# Substitutions in a nanobody directed at the UPF0102 protein KC503_33610

The target was KC503_33610, a UPF0102 family protein from Myxococcia. Its site comprised one face of a helix, the neighbouring strands and the loop between those strands.

Target sequence: MPADGPSTHERGRRGEQIAVDLLRQSGYRIVERNYRWAGGEIDIIAAEGDTLCFVEVRTRQDDERGDPLETVSAHKQRQIVRAARLYLADHDVGDSYVRFDVVGIVYEPEPRAVLIRGAFDAPSNW

Starting binder, a 113-residue nanobody (VHH): QVQLQESGGGLVQPGGSLRLSCAASGTNIDLGNMGWYRQAPGKERELVASILSDVFTLYAESVEGRFTISRDNVKNTLYLQMNSLKPEDTAMYYCRDFSSGSWGQGTQVTVSS

Folding the sequences together gives this model.
Amino acid sequence: MPADGPSTHERGRRGEQIAVDLLRQSGYRIVERNYRWAGGEIDIIAAEGDTLCFVEVRTRQDDERGDPLETVSAHKQRQIVRAARLYLADHDVGDSYVRFDVVGIVYEPEPRAVLIRGAFDAPSNW
Amino acid sequence: QVQLQESGGGLVQPGGSLRLSCAASGTNIDLGNMGWYRQAPGKERELVASILSDVFTLYAESVEGRFTISRDNVKNTLYLQMNSLKPEDTAMYYCRDFSSGSWGQGTQVTVSS
Repeated sequence: MPADGPSTHERGRRGEQIAVDLLRQSGYRIVERNYRWAGGEIDIIAAEGDTLCFVEVRTRQDDERGDPLETVSAHKQRQIVRAARLYLADHDVGDSYVRFDVVGIVYEPEPRAVLIRGAFDAPSNW
Repeated sequence: QVQLQESGGGLVQPGGSLRLSCAASGTNIDLGNMGWYRQAPGKERELVASILSDVFTLYAESVEGRFTISRDNVKNTLYLQMNSLKPEDTAMYYCRDFSSGSWGQGTQVTVSS
């Protein structure tokens, strides 16, 4: 029996589209969505000028996963960095700078979103 | 076509407040897909706040909690309430309509002691 209301998966897809639209309004060019590999995924890969951005989308309605405006956990950062390394190994990005960004989406008490550029850094030896 | 006219800029001390207005006129006005941008000297224009999909308000990290975007659909006017202003907020502020791609001519905000 389907549960009442949208699933976590459905809310994630909704949140991702809002993040794409926010990024476009912010001058980003979307390069790829839902980059997946066996150990993880990157929600959005986008370019802002000469910077290639690996963007994590966080939603408030995924409350079992934490506050979307809080710092991304060290575990999640490592997953994103690993996925980004694989992306960079498979793609010629030239002299692009690399950055890790977050889009936080909150549905209540009122709908809003926040873009956090450089939300965390890759390790120096990554 | 949409025409946009910003107003409400000026000189203000740090910690002060300003309210910017963007009066929209013309055809096919959609305040639910409009935003505020700013450009400081020597920098690229950046998004400050917007309304997206008629429902969501979006803010740059640097202004979250200090700025509030709002609208008046009767007056076809978009607003930006700017509180706790900092010198870093000094810029030319522009209104943009995403549906048409139109920009206003801008209003200068200067925050200095």

All structures and binding outcomes described here were computed by a structure prediction model, and none was measured experimentally. Residues were numbered sequentially along each chain, not by an antibody scheme.

In the starting design, the binder's second complementarity-determining region (CDR2) supplied most of the interface. Its Leu52, Phe56 and Leu58 covered a largely nonpolar surface that included target Ile18, Leu22, Ile105 and Pro111. Binder Thr57 and Tyr59 paired with the target backbone, and binder Glu64 formed a salt bridge with target Arg112. On the target helix, Gln25 was surrounded by binder Asn33, Tyr37, Leu47, Ser50 and Phe98. Each variant was compared with the working design, meaning the best design up to that point.

## 1. Gly32Asp and Phe56Ile

Gly32Asp in CDR1 and Phe56Ile in CDR2 together made the nanobody less likely to bind, by the model. Gly32 had made no consistent contact, whereas Phe56 had rested against target Ile18, Ile105, Tyr107, Pro111 and Arg112. The variant could not be placed reliably on the target, and the effect of the new charge could not be separated from that of the lost ring. The starting design was kept.

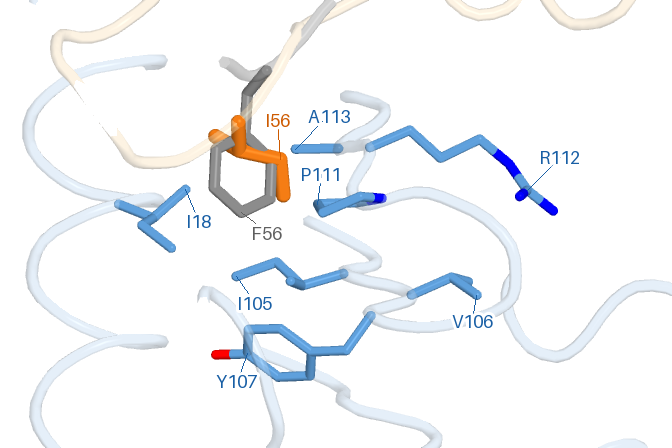
Phe56Ile is shown with the old side chain in gray, the new one in orange, and target Ile18, Ile105, Tyr107, Pro111 and Arg112 among the residues in blue. The close-ups each come from a single predicted structure, whose polar contacts are dashed; only those that persist from model to model count as bonds in the text.

## 2. Phe56Gly

Phe56Gly was far inferior by the score and was discarded. Glycine removed the whole side chain that had bridged target Ile18 on the helix and Pro111 in the loop, and no dependable binding mode emerged. This suggested that position 56 needed some nonpolar bulk.

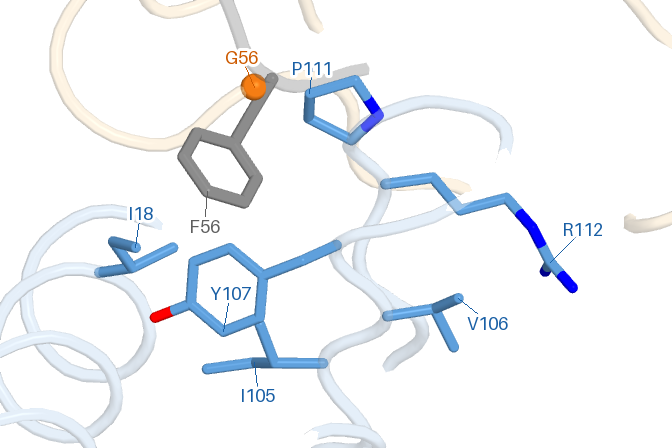
Phe56Gly is overlaid on the earlier design's pose, near target Ile18, Ile105, Tyr107, Pro111 and Arg112.

## 3. Val55Tyr and Leu58Ile

With Val55Tyr and Leu58Ile, both in CDR2, the nanobody was more likely to bind, by the model. Val55 had only grazed target Pro111, while the longer, polar tyrosine formed a hydrogen bond with target Arg14. Ile58 lay against target Leu22 as leucine had, and binder Asn33 lost its hydrogen bond to target Gln25. The new reach to Arg14 was a plausible source of the gain, although neither substitution was tested alone. Both entered the working design.

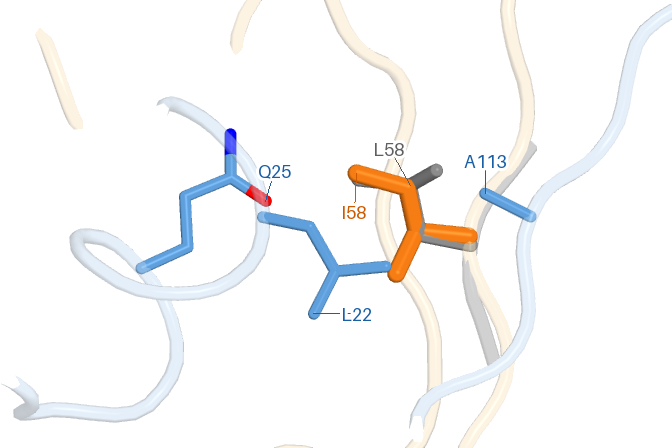
Leu58Ile is shown beside target Leu22, Gln25 and Ala113.

## 4. Tyr55Gly and Tyr59Phe

The pair Tyr55Gly and Tyr59Phe proved inferior by the score and was not retained. Gly55 gave up the hydrogen bond to target Arg14, while Phe59 preserved the backbone bond to target Ala113 and leaned on Arg112. Binder Asp54 gained a salt bridge with target Arg14, but binder Leu52 lost its packing with target Ile18 and Asp21, as did binder Phe56 with target Ile105. A flexible glycine may have loosened CDR2, though an effect of Phe59 could not be excluded.

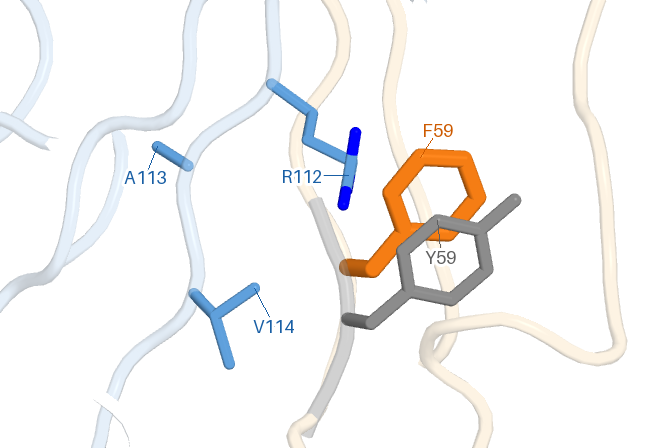
Tyr59Phe is shown alongside target Arg112, Ala113 and Val114.

## 5. Phe56Ile

Phe56Ile, now made alone, was superior by the score and was carried forward. Isoleucine held the contacts with target Ile18, Pro111 and Arg112 but not those with Ile105 and Tyr107, and binder Tyr55 gained packing against target Arg14. A smaller hydrophobic residue may have let its neighbour settle closer to the helix. The outcome of variant 1 therefore probably reflected Gly32Asp or the different residues then at positions 55 and 58.

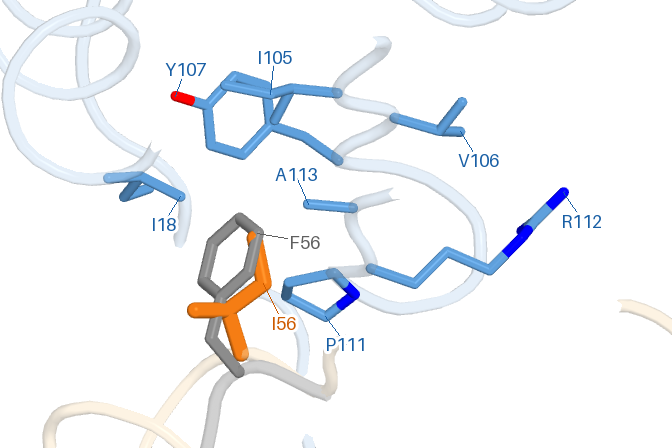
Phe56Ile is shown among target Ile18, Ile105, Tyr107, Pro111 and Arg112.

## 6. Ser53Lys

By the model, Ser53Lys left the nanobody far less likely to bind. This CDR2 serine had no persistent contact with the target, yet the lysine variant yielded no well-defined complex. The contacts did not explain the loss, and the working design kept its serine.

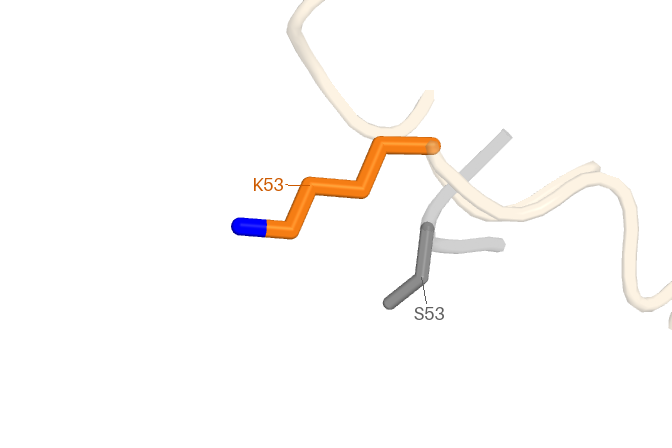
Ser53Lys is shown with no target residue close enough to be drawn.

## 7. Tyr55Trp and Phe98Tyr

Combining Tyr55Trp with the CDR3 substitution Phe98Tyr gave a variant that was far inferior by the score. In the working design, Tyr55 lay against target Arg14, Tyr107 and Pro111, and Phe98 against target Gln25. The variant's position on the target was uncertain. Either the larger indole or the added hydroxyl could have been hard to accommodate, and neither substitution was kept.

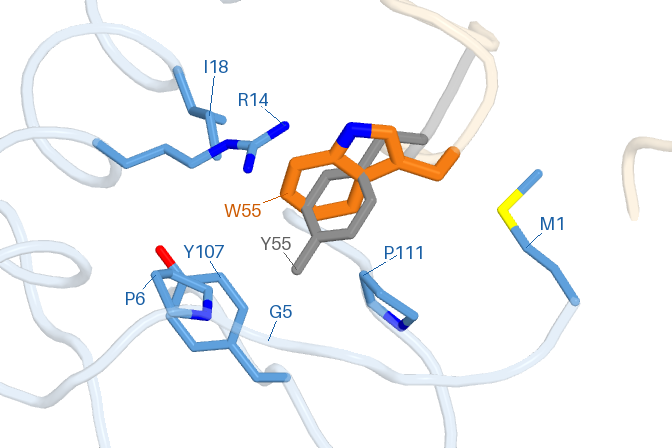
Tyr55Trp is superimposed on the earlier design's pose, with target residues including Arg14, Ile18, Tyr107 and Pro111.

## 8. Ile56Leu and Ile58Ser

The variant carrying Ile56Leu and Ile58Ser was much less likely to bind, by the model, and was set aside. Ile56 had contacted target Ile18, Pro111 and Arg112, and Ile58 had covered target Leu22; no reliable arrangement was found after the change. Placing a small polar serine opposite Leu22 was the more drastic step chemically, but the altered branching at position 56 may also have mattered.

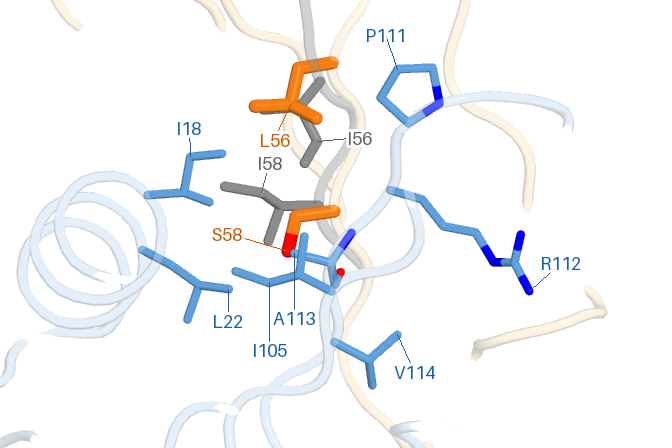
Ile56Leu and Ile58Ser are laid onto the earlier design's pose, near target Ile18, Leu22, Pro111 and Arg112.

## 9. Thr57Ile

Thr57Ile was inferior by the score by a wide margin, so threonine stayed. This CDR2 residue had paired its backbone with target Pro111 and Ala113 and made a further hydrogen bond to the Pro111 backbone. The isoleucine variant lacked the hydroxyl for that bond and had no trustworthy placement. Its bulkier branching next to the main chain might also have disturbed the pairing, so the lost hydroxyl was not necessarily the cause.

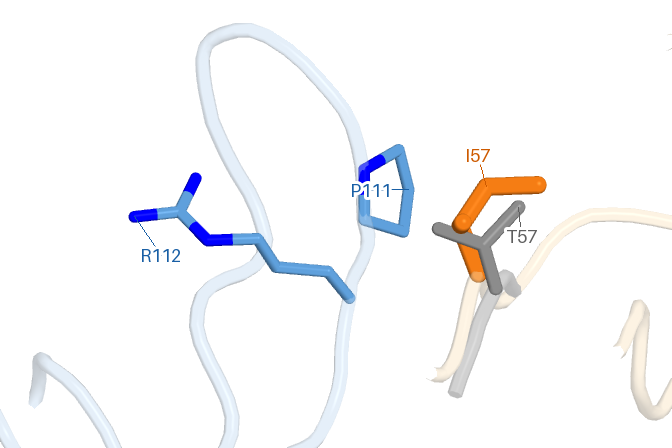
Thr57Ile is shown next to target Pro111 and Arg112.

## 10. Ile58Glu

The model rated Ile58Glu far less likely to bind, and it was rejected. Isoleucine had made a hydrophobic contact with target Leu22, whereas the glutamate variant found no settled orientation. Burying a carboxylate against leucine strips it of water without offering a partner, which probably accounted for the result and agreed with the serine-containing variant 8.

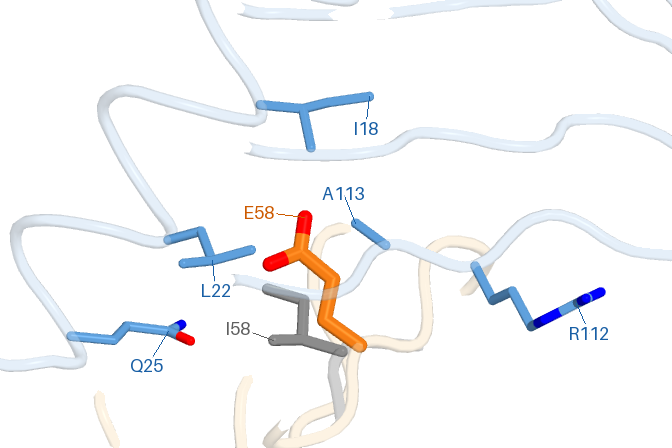
Ile58Glu is overlaid on the earlier design's pose, among target Ile18, Leu22, Gln25, Arg112 and Ala113.

## 11. Ile58Phe

Ile58Phe was far superior by the score and became part of the working design. Phenylalanine still lay on target Leu22, but the nanobody shifted on the site. Binder Leu52 gained packing with target Leu22, binder Ser53 with target Ile18, and binder Ile56 with target Tyr107. In exchange, binder Tyr55 and Glu61 lost their packing with target Arg14 and Ile116, respectively, and binder Tyr59 lost its backbone bond to target Ala113. The larger ring appeared to seat CDR2 more favorably across the nonpolar surface, outweighing those losses.

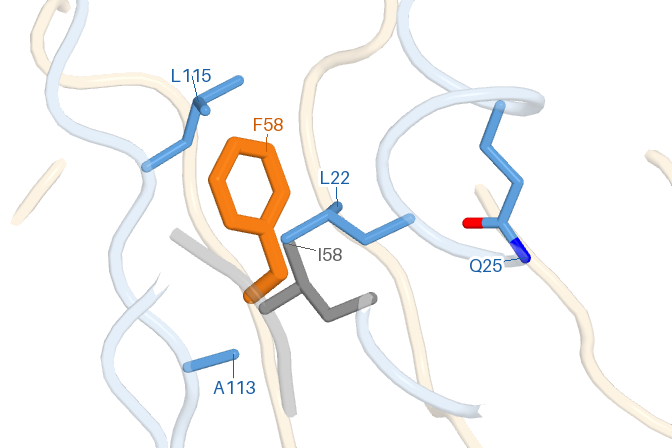
Ile58Phe is shown with target Leu22, Gln25, Ala113 and Leu115.

## 12. Ser53Arg and Tyr55Arg

Introducing Ser53Arg and Tyr55Arg made binding much less likely, by the model, and neither was adopted. Ser53 had rested on target Ile18, and Tyr55 had only brushed target Pro111. The variant could not be positioned with confidence. Two added positive charges near target Arg14 may have been repelled, although their separate effects were unknown.

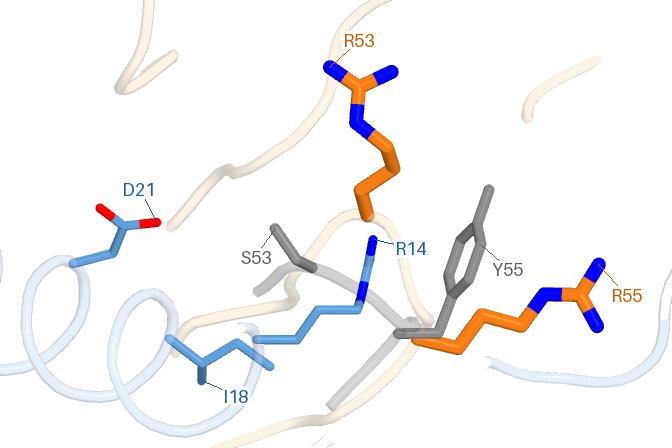
Ser53Arg and Tyr55Arg are superimposed on the earlier design's pose, near target Arg14, Ile18 and Asp21.

## 13. Thr57Leu

Thr57Leu was about equal to the working design by the score, and threonine was retained. Leucine maintained the backbone pairing with target Pro111 and Ala113 but lost the additional bond to Pro111, while binder Leu52 gained contact with target Gln25. The hydroxyl thus seemed dispensable here. The contrast with Thr57Ile could have arisen from leucine's branching farther from the backbone, or from the intervening change at position 58.

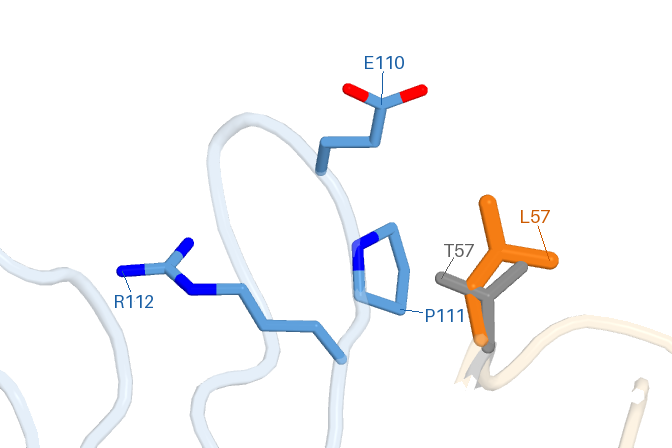
Thr57Leu is shown beside target Glu110, Pro111 and Arg112.

## 14. Asn33Gln and Tyr55Arg

By the score, Asn33Gln in CDR1 together with Tyr55Arg was far inferior, and the working design stood. Asn33 had made only glancing contact with target Asp21 and Gln25, as had Tyr55 with target Pro111, yet the variant gave no convincing complex. Arg55 was shared with variant 12, which again suggested repulsion by target Arg14, but the longer glutamine could also have crowded the helix.

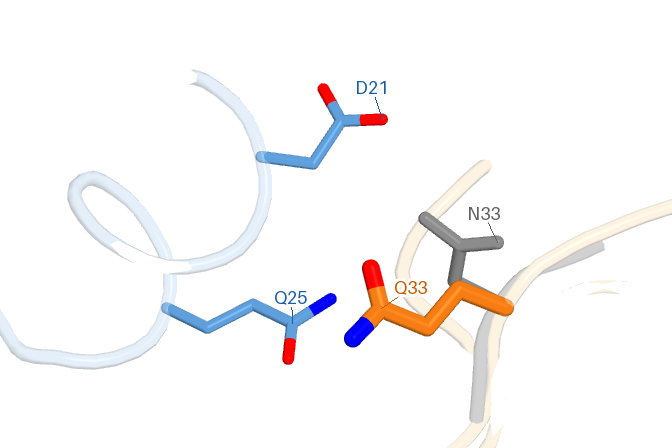
Asn33Gln is laid onto the earlier design's pose, facing target Asp21 and Gln25.

## 15. Ser53Lys and Phe98Asp

Ser53Lys with Phe98Asp produced a nanobody that was more likely to bind, by the model, and both were carried forward. Lys53 lay against target Ile18, as serine had. Asp98 stayed in contact with target Gln25 and added a hydrogen bond to it, while binder Tyr37 lost its bond to the Gln25 backbone.

A carboxylate is a natural acceptor for a glutamine amide, but the gain could not be assigned to either substitution. The same lysine had fared very poorly in variant 6, so its acceptance here may have depended on the shift that accompanied Phe58, or on Asp98.

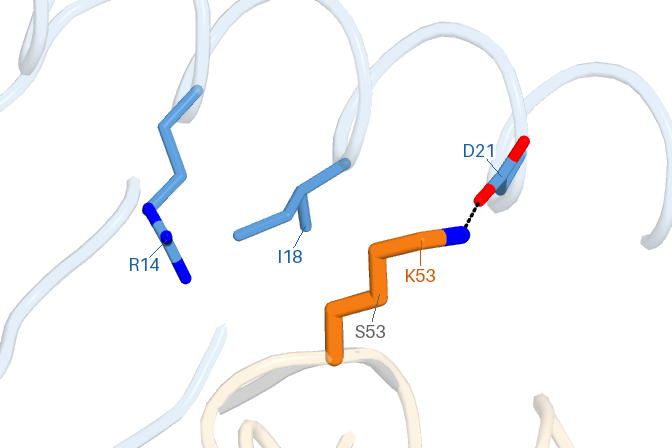
Ser53Lys is shown near target Arg14, Ile18 and Asp21.

## 16. Asn28Ile and Tyr55Val

Asn28Ile and Tyr55Val left the nanobody about as likely to bind, by the model, and were not adopted. Position 28 in CDR1 made no lasting contact with either side chain. Tyr55 had skimmed target Pro111, and valine only lightly touched Pro111 and Arg14. Binder Asp54 lost its salt bridge to target Arg14 and its hydrogen bond and packing with target Tyr107, which suggested that these contacts contributed little or were compensated.

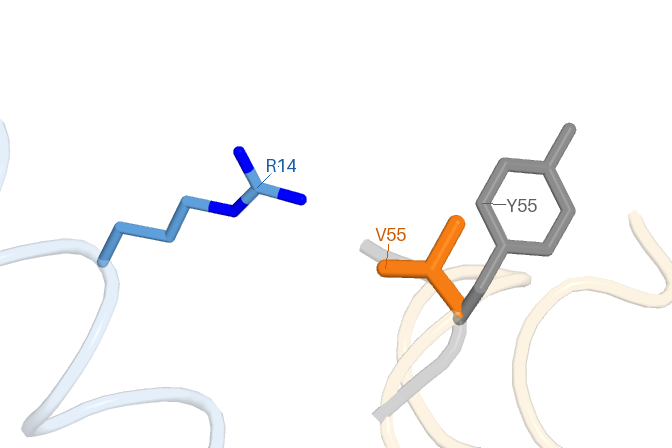
Tyr55Val is shown with target Arg14.

## 17. Ser50Tyr

Ser50Tyr was greatly inferior by the score and was dropped. The small CDR2 serine had formed a hydrogen bond with target Gln25, and with tyrosine no secure placement was obtained. Although tyrosine also carries a hydroxyl, its ring probably could not fit in the space next to Gln25.

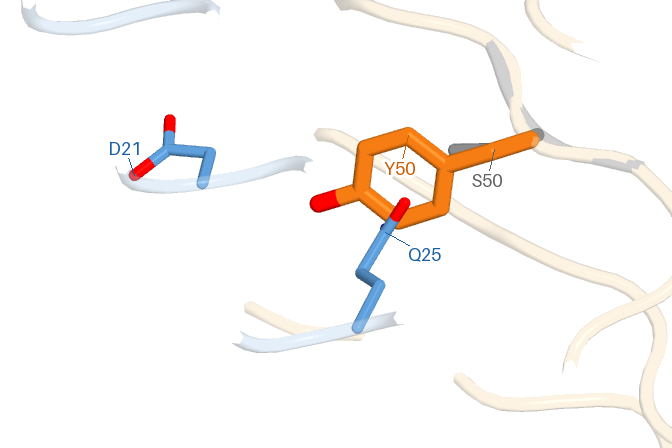
Ser50Tyr is overlaid on the earlier design's pose, beside target Asp21 and Gln25.

## Final design and preferences of the site

The best design overall was variant 15, which was far superior to the start by the score and had a confidently predicted interface. It differed from the starting nanobody by Ser53Lys, Val55Tyr, Phe56Ile, Leu58Phe and Phe98Asp.

Final sequence: QVQLQESGGGLVQPGGSLRLSCAASGTNIDLGNMGWYRQAPGKERELVASILKDYITFYAESVEGRFTISRDNVKNTLYLQMNSLKPEDTAMYYCRDDSSGSWGQGTQVTVSS

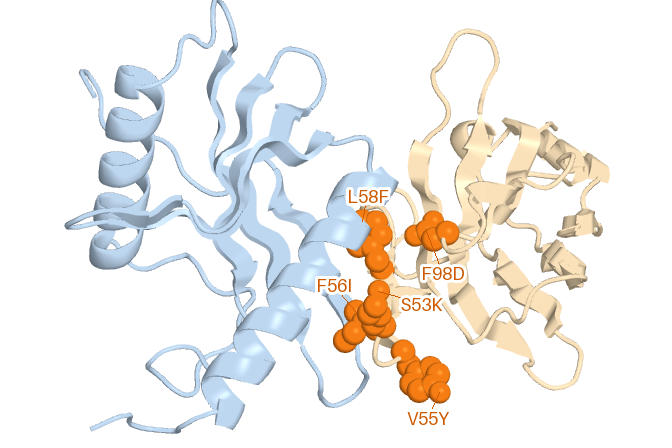
The whole final complex is shown with the target in pale blue, the binder in pale orange and the side chains that differ from the start as orange spheres.

The predictions favored a hydrophobic CDR2 core anchored by backbone pairing. Phenylalanine at binder position 58 gave the largest single improvement and, in the final complex, covered target Leu22, Val114 and Leu115. Isoleucine at position 56 filled the space between target Ile18 and the strands and loop, and binder Leu52 lay across target Ile18 and Leu22. Position 57 paired with the backbone of target Pro111 and Ala113, a role that either threonine or leucine could fill.

Around that core, the favored design offered short polar side chains to the helix. Binder Ser50 and Asp98 bonded to target Gln25, which framework Tyr37 and Leu47 flanked, and binder Asn33 bonded to target Asp21. Binder Asp54 engaged target Arg14 and Tyr107, though these contacts appeared less essential. Tyrosine or valine served at position 55, and lysine at position 53 was accepted only in the design that also carried Phe58 and Asp98.

The predictions disfavored glycine at binder position 56, glutamate at 58, a bulky tyrosine at 50 and, in the one background tested, isoleucine at 57. On the weaker evidence of paired substitutions, they also argued against serine at 58 and against arginine at 55, close to target Arg14.